A binder for this glutaredoxin, from an Acidobacteriota bacterium, faces a problem of mixed chemistry. The site sets aromatic and aliphatic side chains among acidic and basic ones, on both helices and loops. Covering nonpolar surface releases water and is usually favorable, but covering a charge is costly unless it receives a partner.

Target sequence: MSSELKQQVEDLIVNNPVHVFMKGTPEWPQCGFSKATCDALRSIDVQFTATNVLEDLDDYRATLLDVAAWPTIPQVFIGGDFVGGCDIVLEMLRNGELEEKIGALTEE

Starting binder, a helical miniprotein of 75 residues: SKKEVIERVLREIEREQREKGYDVEEPMRLLRKAAKILLRRAEENPEITEEDIEEYLRRAMKDLLKEFYGVDPNQ

In silico complex, binder last:
């Protein structure tokens, strides 16, 4: 695991209000879980940024495991906080917590 | 203890998935790494219960098997 990659991942998390580490891109997702995560954010009109981890999957996975303690892709960060992968984000969408977490960003 | 729960749950998960015929070496390697970080966080946060830990590990393994093999292990 590269210390440069960890710094890049931490910078992405801090500098982007909503960031998704995913397989593929939002325009061309390469995994159904990554697609469903993007769809959930789009369903409430959230602007988000994304990193396609397939370019260096093993290093991203190891780095994200260290940062978030979660072993799978995708991973969603909101306001610098890890909120979950696909299943958790979909659960938060269904119960309204996703909208609440996004709404809290505008109070900074 | 939370460490004993983690060790028990990891053994149960590995046994259950091997009985289903999965090659669990890489998923379990990743799950054990996640479990080490989870233990450290749970020791720092007493609100994280033993039940929370088991649910976390089982959800993580379900996701790992889906990611690595493209199937729900219960199907």
């Amino acid at each position: 695991m590269s210390s440069e990659l960890k710094q890049q991942v931490e910078d992405l998390i801090v500098n982007n209000p909503v960031h998704v580490f995913m397989k593929g891109t939002p325009e061309w997702p390469q995994c159904g879980f990554s697609k469903a995560t993007c769809d959930a954010l789009r369903s409430i009109d959230v602007q988000f940024t994304a990193t396609n981890v397939l370019e260096d999957l093993d290093d991203y996975r190891a780095t994200l495991l260290d940062v978030a303690a979660w072993p799978t892709i995708p991973q969603v960060f909101i306001g610098g906080d890890f909120v979950g992968g696909c299943d958790i984000v979909l659960e938060m969408l269904r119960n309204g917590e996703l909208e609440e977490k996004i709404g809290a960003l505008t109070e900074e | 203890s939370k460490k004993e729960v983690i060790e028990r749950v990891l053994r149960e998960i590995e046994r259950e998935q091997r009985e289903k015929g999965y090659d669990v070496e890489e998923p379990m390697r990743l799950l054990r790494k996640a479990a080490k970080i989870l233990l450290r966080r749970a020791e720092e946060n007493p609100e994280i219960t033993e039940e929370d830990i088991e649910e976390y590990l089982r959800r993580a393994m379900k996701d790992l098997l889906k990611e690595f093999y493209g199937v729900d292990p219960n199907q």

All structures and binding effects here are computed rather than measured, and they may be mistaken. In each round a script mutates the parent sequence, the best design so far. Mutations are always in the binder, which at the outset has no reliably predicted placement on the target.

Round 1 changes K to M at position 66, in helix 3. With this mutation, the binder may well bind just as before, by prediction. Methionine keeps a long, flexible side chain while dropping the charge, but neither version docks convincingly, so there are no contacts to compare. The parent sequence stays.

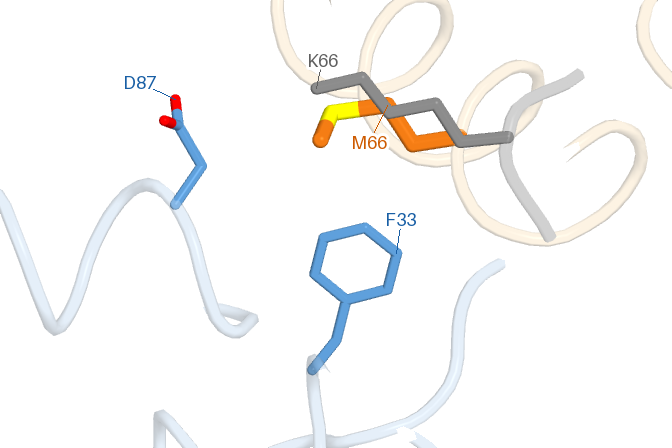
K to M at position 66 near the target's F33 and D87, with the old side chain in gray, the new one in orange and target residues in blue. Each close-up shows one of several predicted models, with close polar atoms joined by dashes; only those that persist from model to model count as bonds in the text.

Round 2 makes K to E at position 33, A to I at 34 and R to N at 41, all in helix 2, with E to L at 67 in helix 3. Predicted affinity is compromised. The set reverses one charge, removes two others and adds nonpolar bulk. With no dependable model of either complex, the cause cannot be located, and the set is dropped.

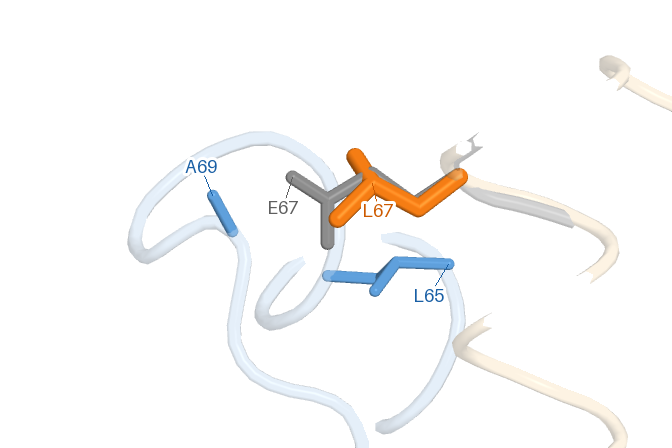
E to L at position 67 with the target's L65 and A69, the old binder laid onto the new pose.

Round 3 changes I to Y at position 37, in helix 2. It seems that this mutation is inconsequential for predicted binding. An aromatic ring replaces a branched aliphatic group, but the binder still has no settled position, so the result says little about what this residue needs. Isoleucine is retained.

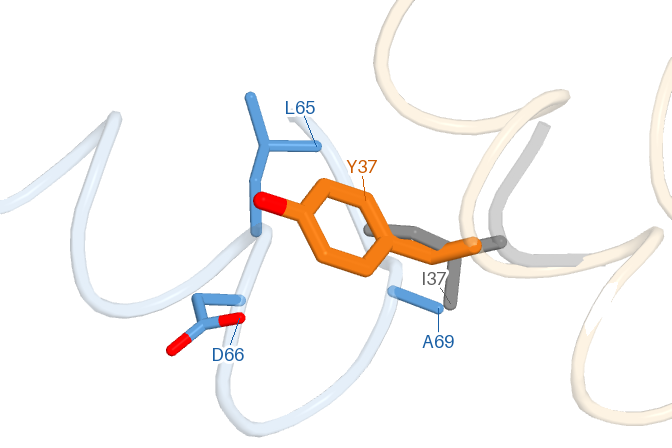
I to Y at position 37 near the target's L65, D66 and A69.

Round 4 pairs E to R at position 7, in helix 1, with E to A at 55, in helix 3. The computed outcome, relative to the parent sequence, is a gain. A well-defined complex now appears, although neither new residue holds a steady contact with the target. The effect may be indirect, through the binder's more positive net charge or alanine's preference for helices. Both mutations are carried forward.

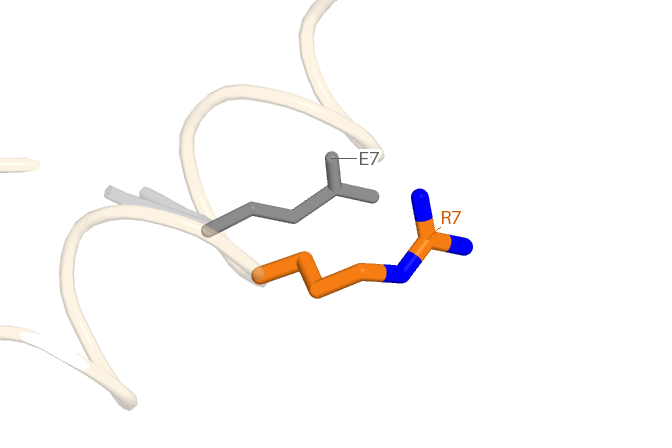
E to R at position 7, with no target residue close enough to draw.

Round 5 changes V to L at position 71, in the loop after helix 3. With leucine, the binder is expected to bind much as before. Both side chains only graze the target's F33, so the extra carbon apparently buries little more surface. Valine stays.

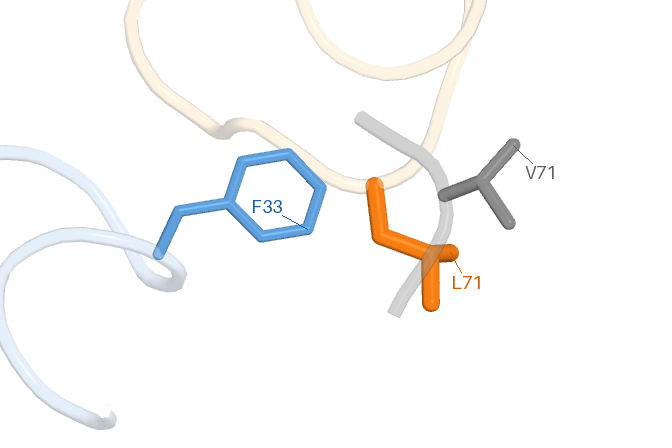
V to L at position 71 beside the target's F33.

Round 6 combines D to Y at position 63 with E to V at 67, both in helix 3. Predicted affinity is severely compromised. In the parent sequence, the binder's D63 rests on the target's W70 and T72, close to the like charge of D87. The binder's E67 forms salt bridges with the target's K23 and R61, lies against T72 and hydrogen-bonds to the backbone of I73.

The variant no longer docks reliably and is discarded. Valine can supply none of the glutamate's polar interactions, which is a likely reason, though the bulky tyrosine may contribute.

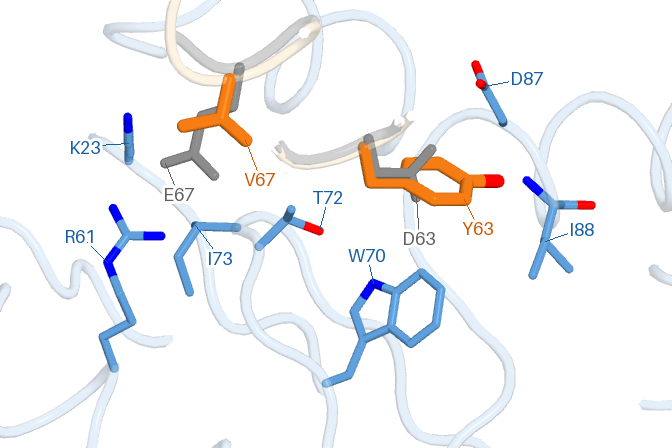
E to V at position 67 and D to Y at 63, laid onto the earlier pose, with target residues including K23, R61, W70 and D87.

Round 7 makes I to N at position 37, R to S at 59, L to N at 64 and E to L at 67. Together they appear strongly unfavorable to predicted binding. In the parent sequence, the binder's I37 covers the target's L65 and A69, its R59 lies on W70 and I88, and its L64 meets P71 and T72. Small polar residues are poor substitutes for such packing, and leucine cannot make the salt bridges of the binder's E67. The defined complex disappears, no single mutation can be blamed, and none is kept.

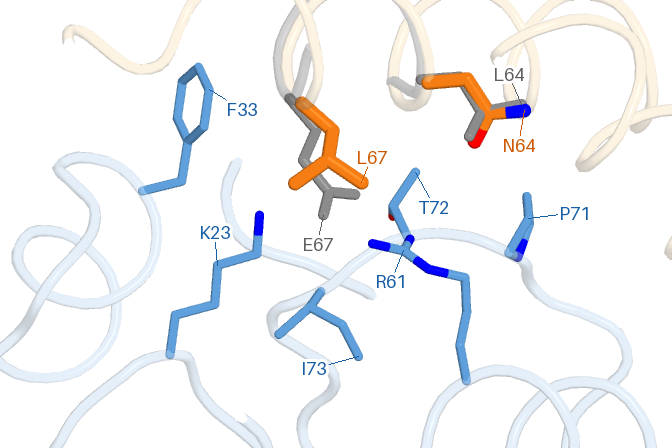
E to L at position 67 and L to N at 64, laid onto the earlier pose, with target residues including K23, R61, P71 and T72.

Round 8 pairs K to R at position 33 with R to Y at 41. The computed outcome against the parent sequence is a loss. The binder's K33 had leaned on the target's L65, while its R41 donated hydrogen bonds to the backbone of the target's D66 and V67. The variant has no dependable placement and is dropped. The first mutation is conservative, so suspicion falls on the second, since a tyrosine hydroxyl cannot readily bridge neighboring carbonyls as arginine can.

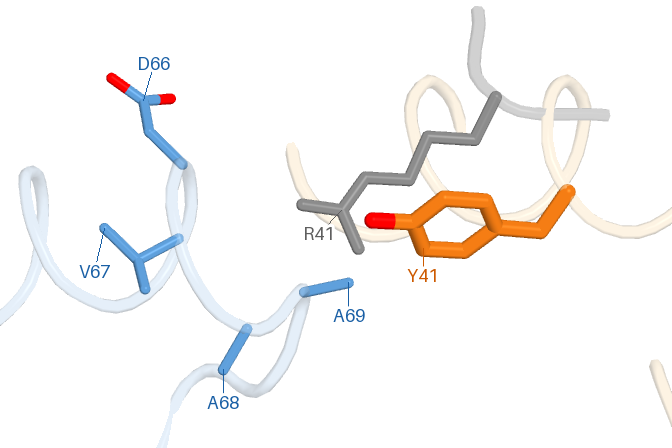
R to Y at position 41 beside the target's D66, V67, A68 and A69.

Round 9 changes L to Y at position 38, in helix 2. With tyrosine, the binder may well bind more avidly, according to the prediction. Leucine had no steady target contact, and the longer ring just reaches the target's A69. Meanwhile the binder's Y56 loses its packing on that alanine and its hydrogen bond to the target's A68 backbone. These contacts do not explain the gain, but Y38 joins the parent sequence.

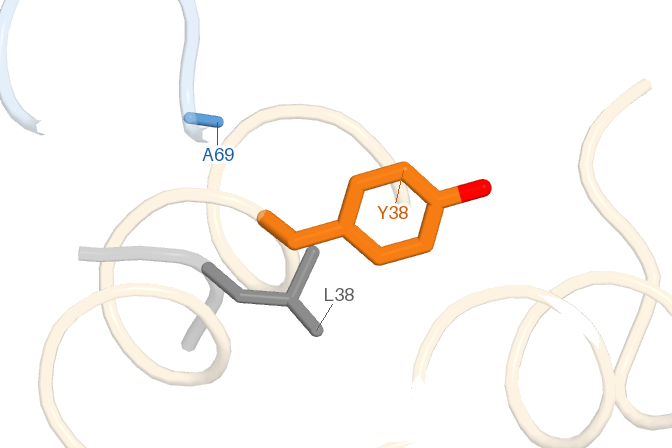
L to Y at position 38 near the target's A69.

Round 10 changes D to H at position 63. Predicted affinity is essentially unaltered. Histidine sits on the target's W70 and T72 as aspartate did, without placing a negative charge near the target's D87. Elsewhere, the binder's K33 slips off the target's L65. Any relief of repulsion is apparently small or offset, and the parent sequence stands.

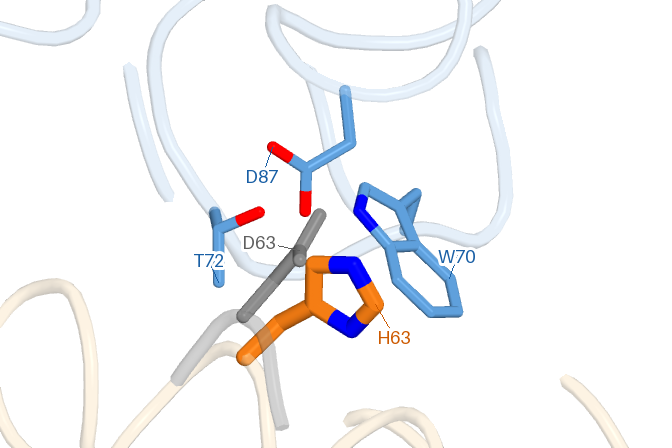
D to H at position 63 with the target's W70, T72 and D87.

Round 11 combines A to N at position 34 with K to R at 66. The pair appears strongly unfavorable to predicted binding. The binder's A34 had fitted against the target's P71, while its K66 lay on the target's F33 and formed a salt bridge with D87. The variant loses its defined placement and is discarded. Arginine preserves the charge, so the likelier cause is the larger, polar asparagine pressed against a proline ring.

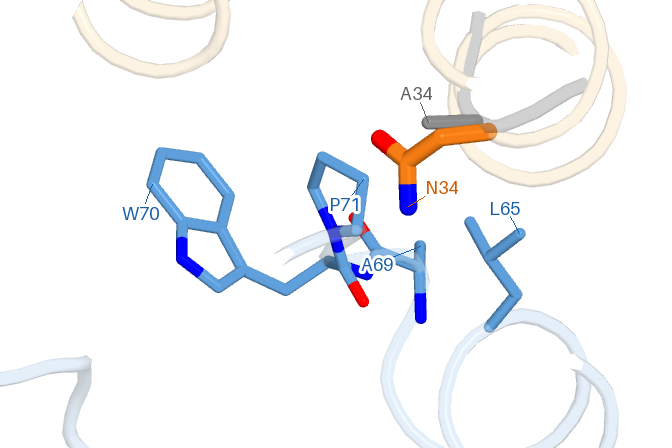
A to N at position 34, laid onto the earlier pose, with the target's L65, A69, W70 and P71.

Round 12 makes K to Y at position 33, D to E at 63, K to D at 66 and F to V at 68. The computed outcome is a loss. The binder's Y33 still meets the target's L65. Its E63 reaches farther than aspartate, hydrogen-bonding to the target's T72 and the backbone of D87 and I88. However, both E63 and the binder's new D66 put negative charge beside the target's D87, where K66 had offered a salt bridge.

The binder's V68 also loses the phenylalanine's contact with the target's R61, and its I37 leaves the target's L65. Repulsion and lost packing plausibly outweigh the added bonds, including new salt bridges from the binder's R59 and K62. The set is dropped.

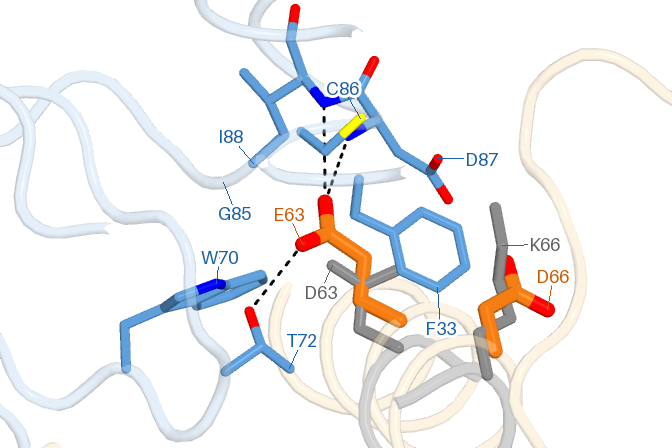
D to E at position 63 and K to D at 66, with target residues including F33, W70, T72 and D87.

Round 13 makes K to E at positions 33 and 36, D to H at 63 and K to M at 66. With these mutations, the binder is expected to bind more avidly. The binder's E33 only brushes the target's L65, and position 36 remains out of steady contact. Its H63 keeps the packing on the target's W70 and T72 and now hydrogen-bonds to D87. Its M66 gives up the salt bridge to D87 but stays on the target's F33, a natural partner for a nonpolar chain.

Histidine may be taking over as the partner of D87. Still, H63 and M66 each made little difference alone in earlier backgrounds, so credit belongs to the set, and all four are carried forward.

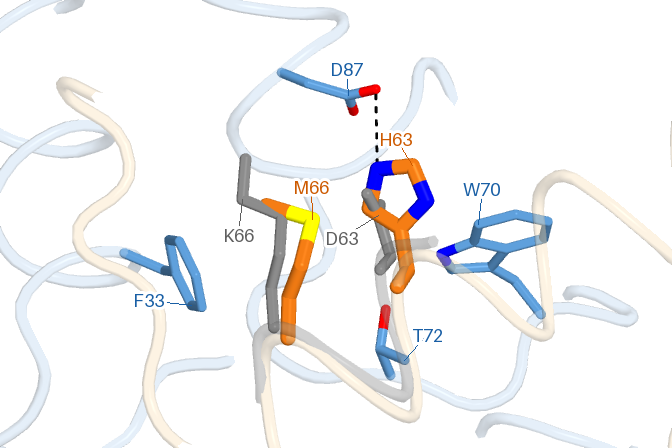
D to H at position 63 and K to M at 66 with the target's F33, W70, T72 and D87.

Round 14 changes A to I at position 34. Predicted affinity is severely compromised. Alanine nestles against the target's L65 and P71, whereas with isoleucine no reliable complex forms. Isoleucine is nonpolar like its surroundings, so size is the probable difficulty, consistent with the earlier sets that enlarged this residue. Alanine stays.

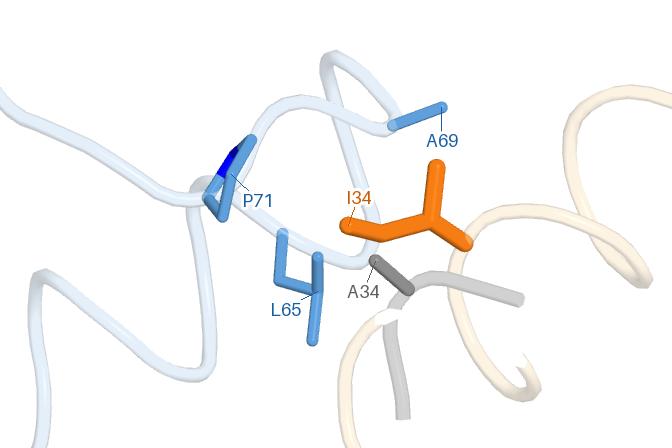
A to I at position 34 with the target's L65, A69 and P71.

Round 15 changes P to K at position 73, in the binder's tail. It seems inconsequential for predicted binding. Neither residue steadily touches the target, so the added charge and flexibility have no evident partner. Proline is retained.

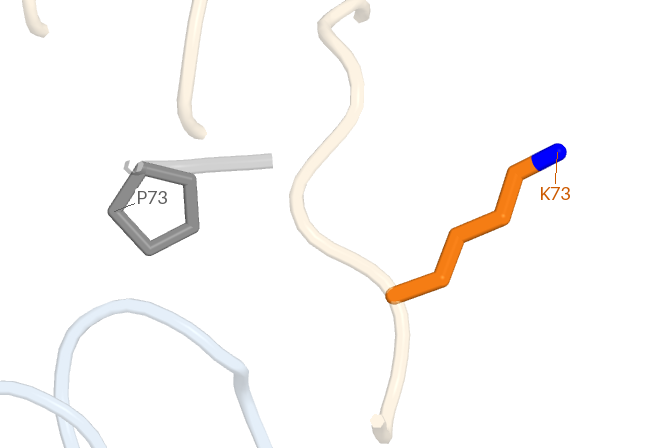
P to K at position 73, the old binder laid onto the new pose, with no target residue close enough to draw.

Round 16 pairs L to M at position 30, in helix 2, with V to A at 71. The computed outcome is a loss. Methionine lies against the target's R61 as leucine did, and position 71 has no steady contact in either form. The binder's E33 settles onto the target's L65, but its E67 loses packing on the target's K23 and T72 and the hydrogen bond to the I73 backbone. The pair may act by dislodging that glutamate, and it is not kept.

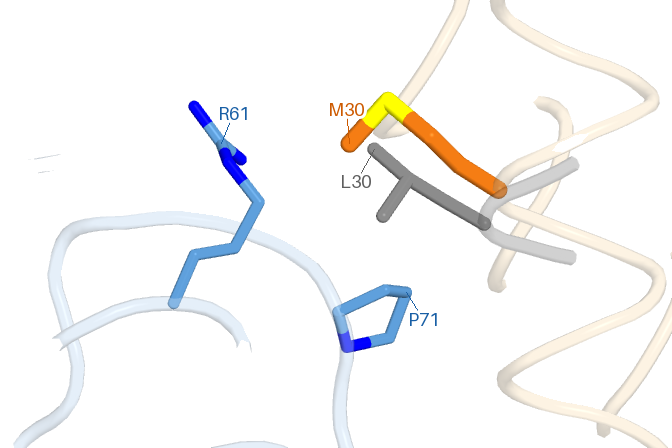
L to M at position 30 beside the target's R61 and P71.

Round 17 changes R to Y at position 59, in helix 3. With tyrosine, the binder may well bind less avidly, by prediction. Both residues lie on the target's W70, but arginine's salt bridge to the target's D87 becomes a hydrogen bond from a neutral group. Positive charge seems useful near this aspartate, perhaps more so now that the binder's K66 is gone. Arginine stays.

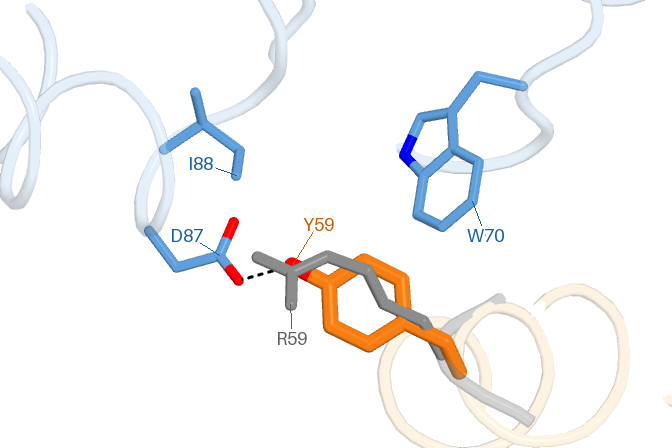
R to Y at position 59 with the target's W70, D87 and I88.

Round 18 changes I to V at both position 6, in helix 1, and position 37. Predicted affinity is improved. Position 6 has no steady target contact before or after, and the binder's V37 covers the target's L65 and A69 as isoleucine did. Slightly less bulk might let the helices settle more closely, but the contacts show no clear cause. Both valines enter the parent sequence.

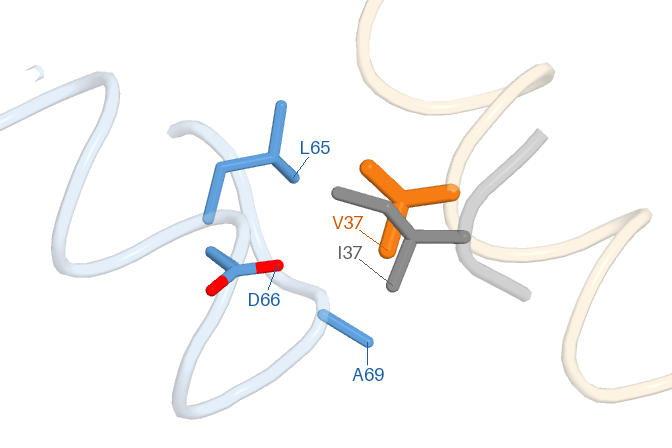
I to V at position 37 with the target's L65, D66 and A69.

Round 19 changes L to I at position 64. It seems that this mutation is favorable to predicted binding. Isoleucine keeps the packing on the target's P71 and T72, and the binder's L30 now reaches that proline too. The two isomers have essentially the same volume, so the benefit probably comes from shape, with the shifted branch allowing a closer fit around the ring. The mutation is kept.

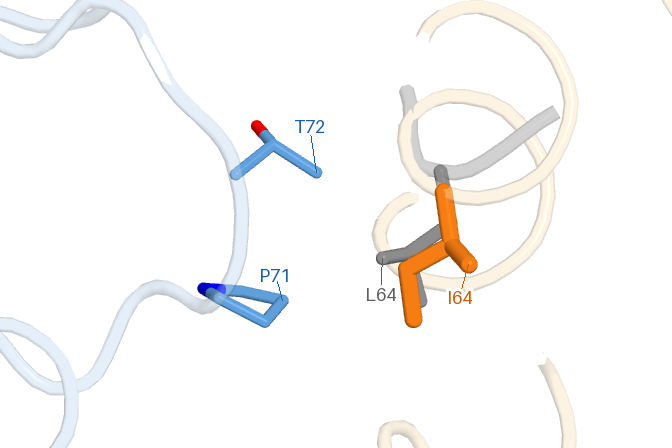
L to I at position 64 against the target's P71 and T72.

The design from round 19 is the best overall, with a confidently modelled interface and far better predicted binding than the start.

Final binder: SKKEVVRRVLREIEREQREKGYDVEEPMRLLREAAEVYLRRAEENPEITEEDIEAYLRRAMKHILMEFYGVDPNQ

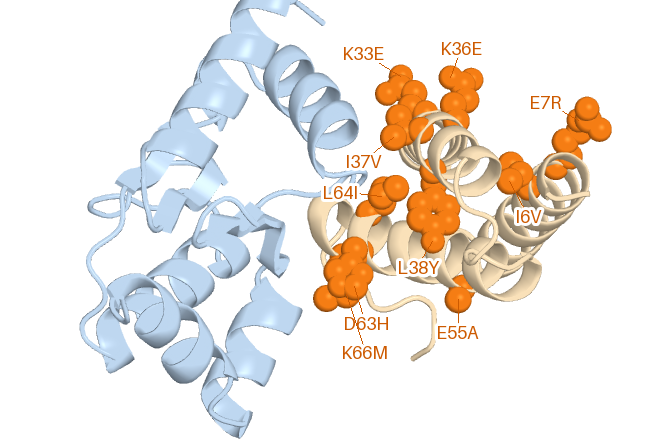
The whole final complex, with the target in pale blue, the binder in pale orange and side chains that differ from the start as orange spheres.

The predictions favor a close nonpolar fit from helices 2 and 3 around the target's L65, A69, W70 and P71. On the binder, this means leucine at 30, a residue as small as alanine at 34, a compact aliphatic group such as valine at 37, and isoleucine in preference to leucine at 64. The binder's A60 lies on the target's W70 and P71, and its Y56 meets W70 and hydrogen-bonds to the A69 backbone, although neither position has been varied.

Around this core, the models favor glutamate at binder position 67, facing the target's K23, R61 and I73 backbone, and arginine at 41, facing the backbone of the target's D66 and V67. Both preferences rest on contacts and on combined mutations. Arginine at 59 and histidine at 63 suit the target's W70 and its acidic neighborhood, while methionine at 66 covers the target's F33.

The changes to avoid, on these predictions, are added bulk at binder position 34, polar replacements in the core, removal of the charges at 41, 59 or 67, and a cluster of acidic side chains beside the target's D87.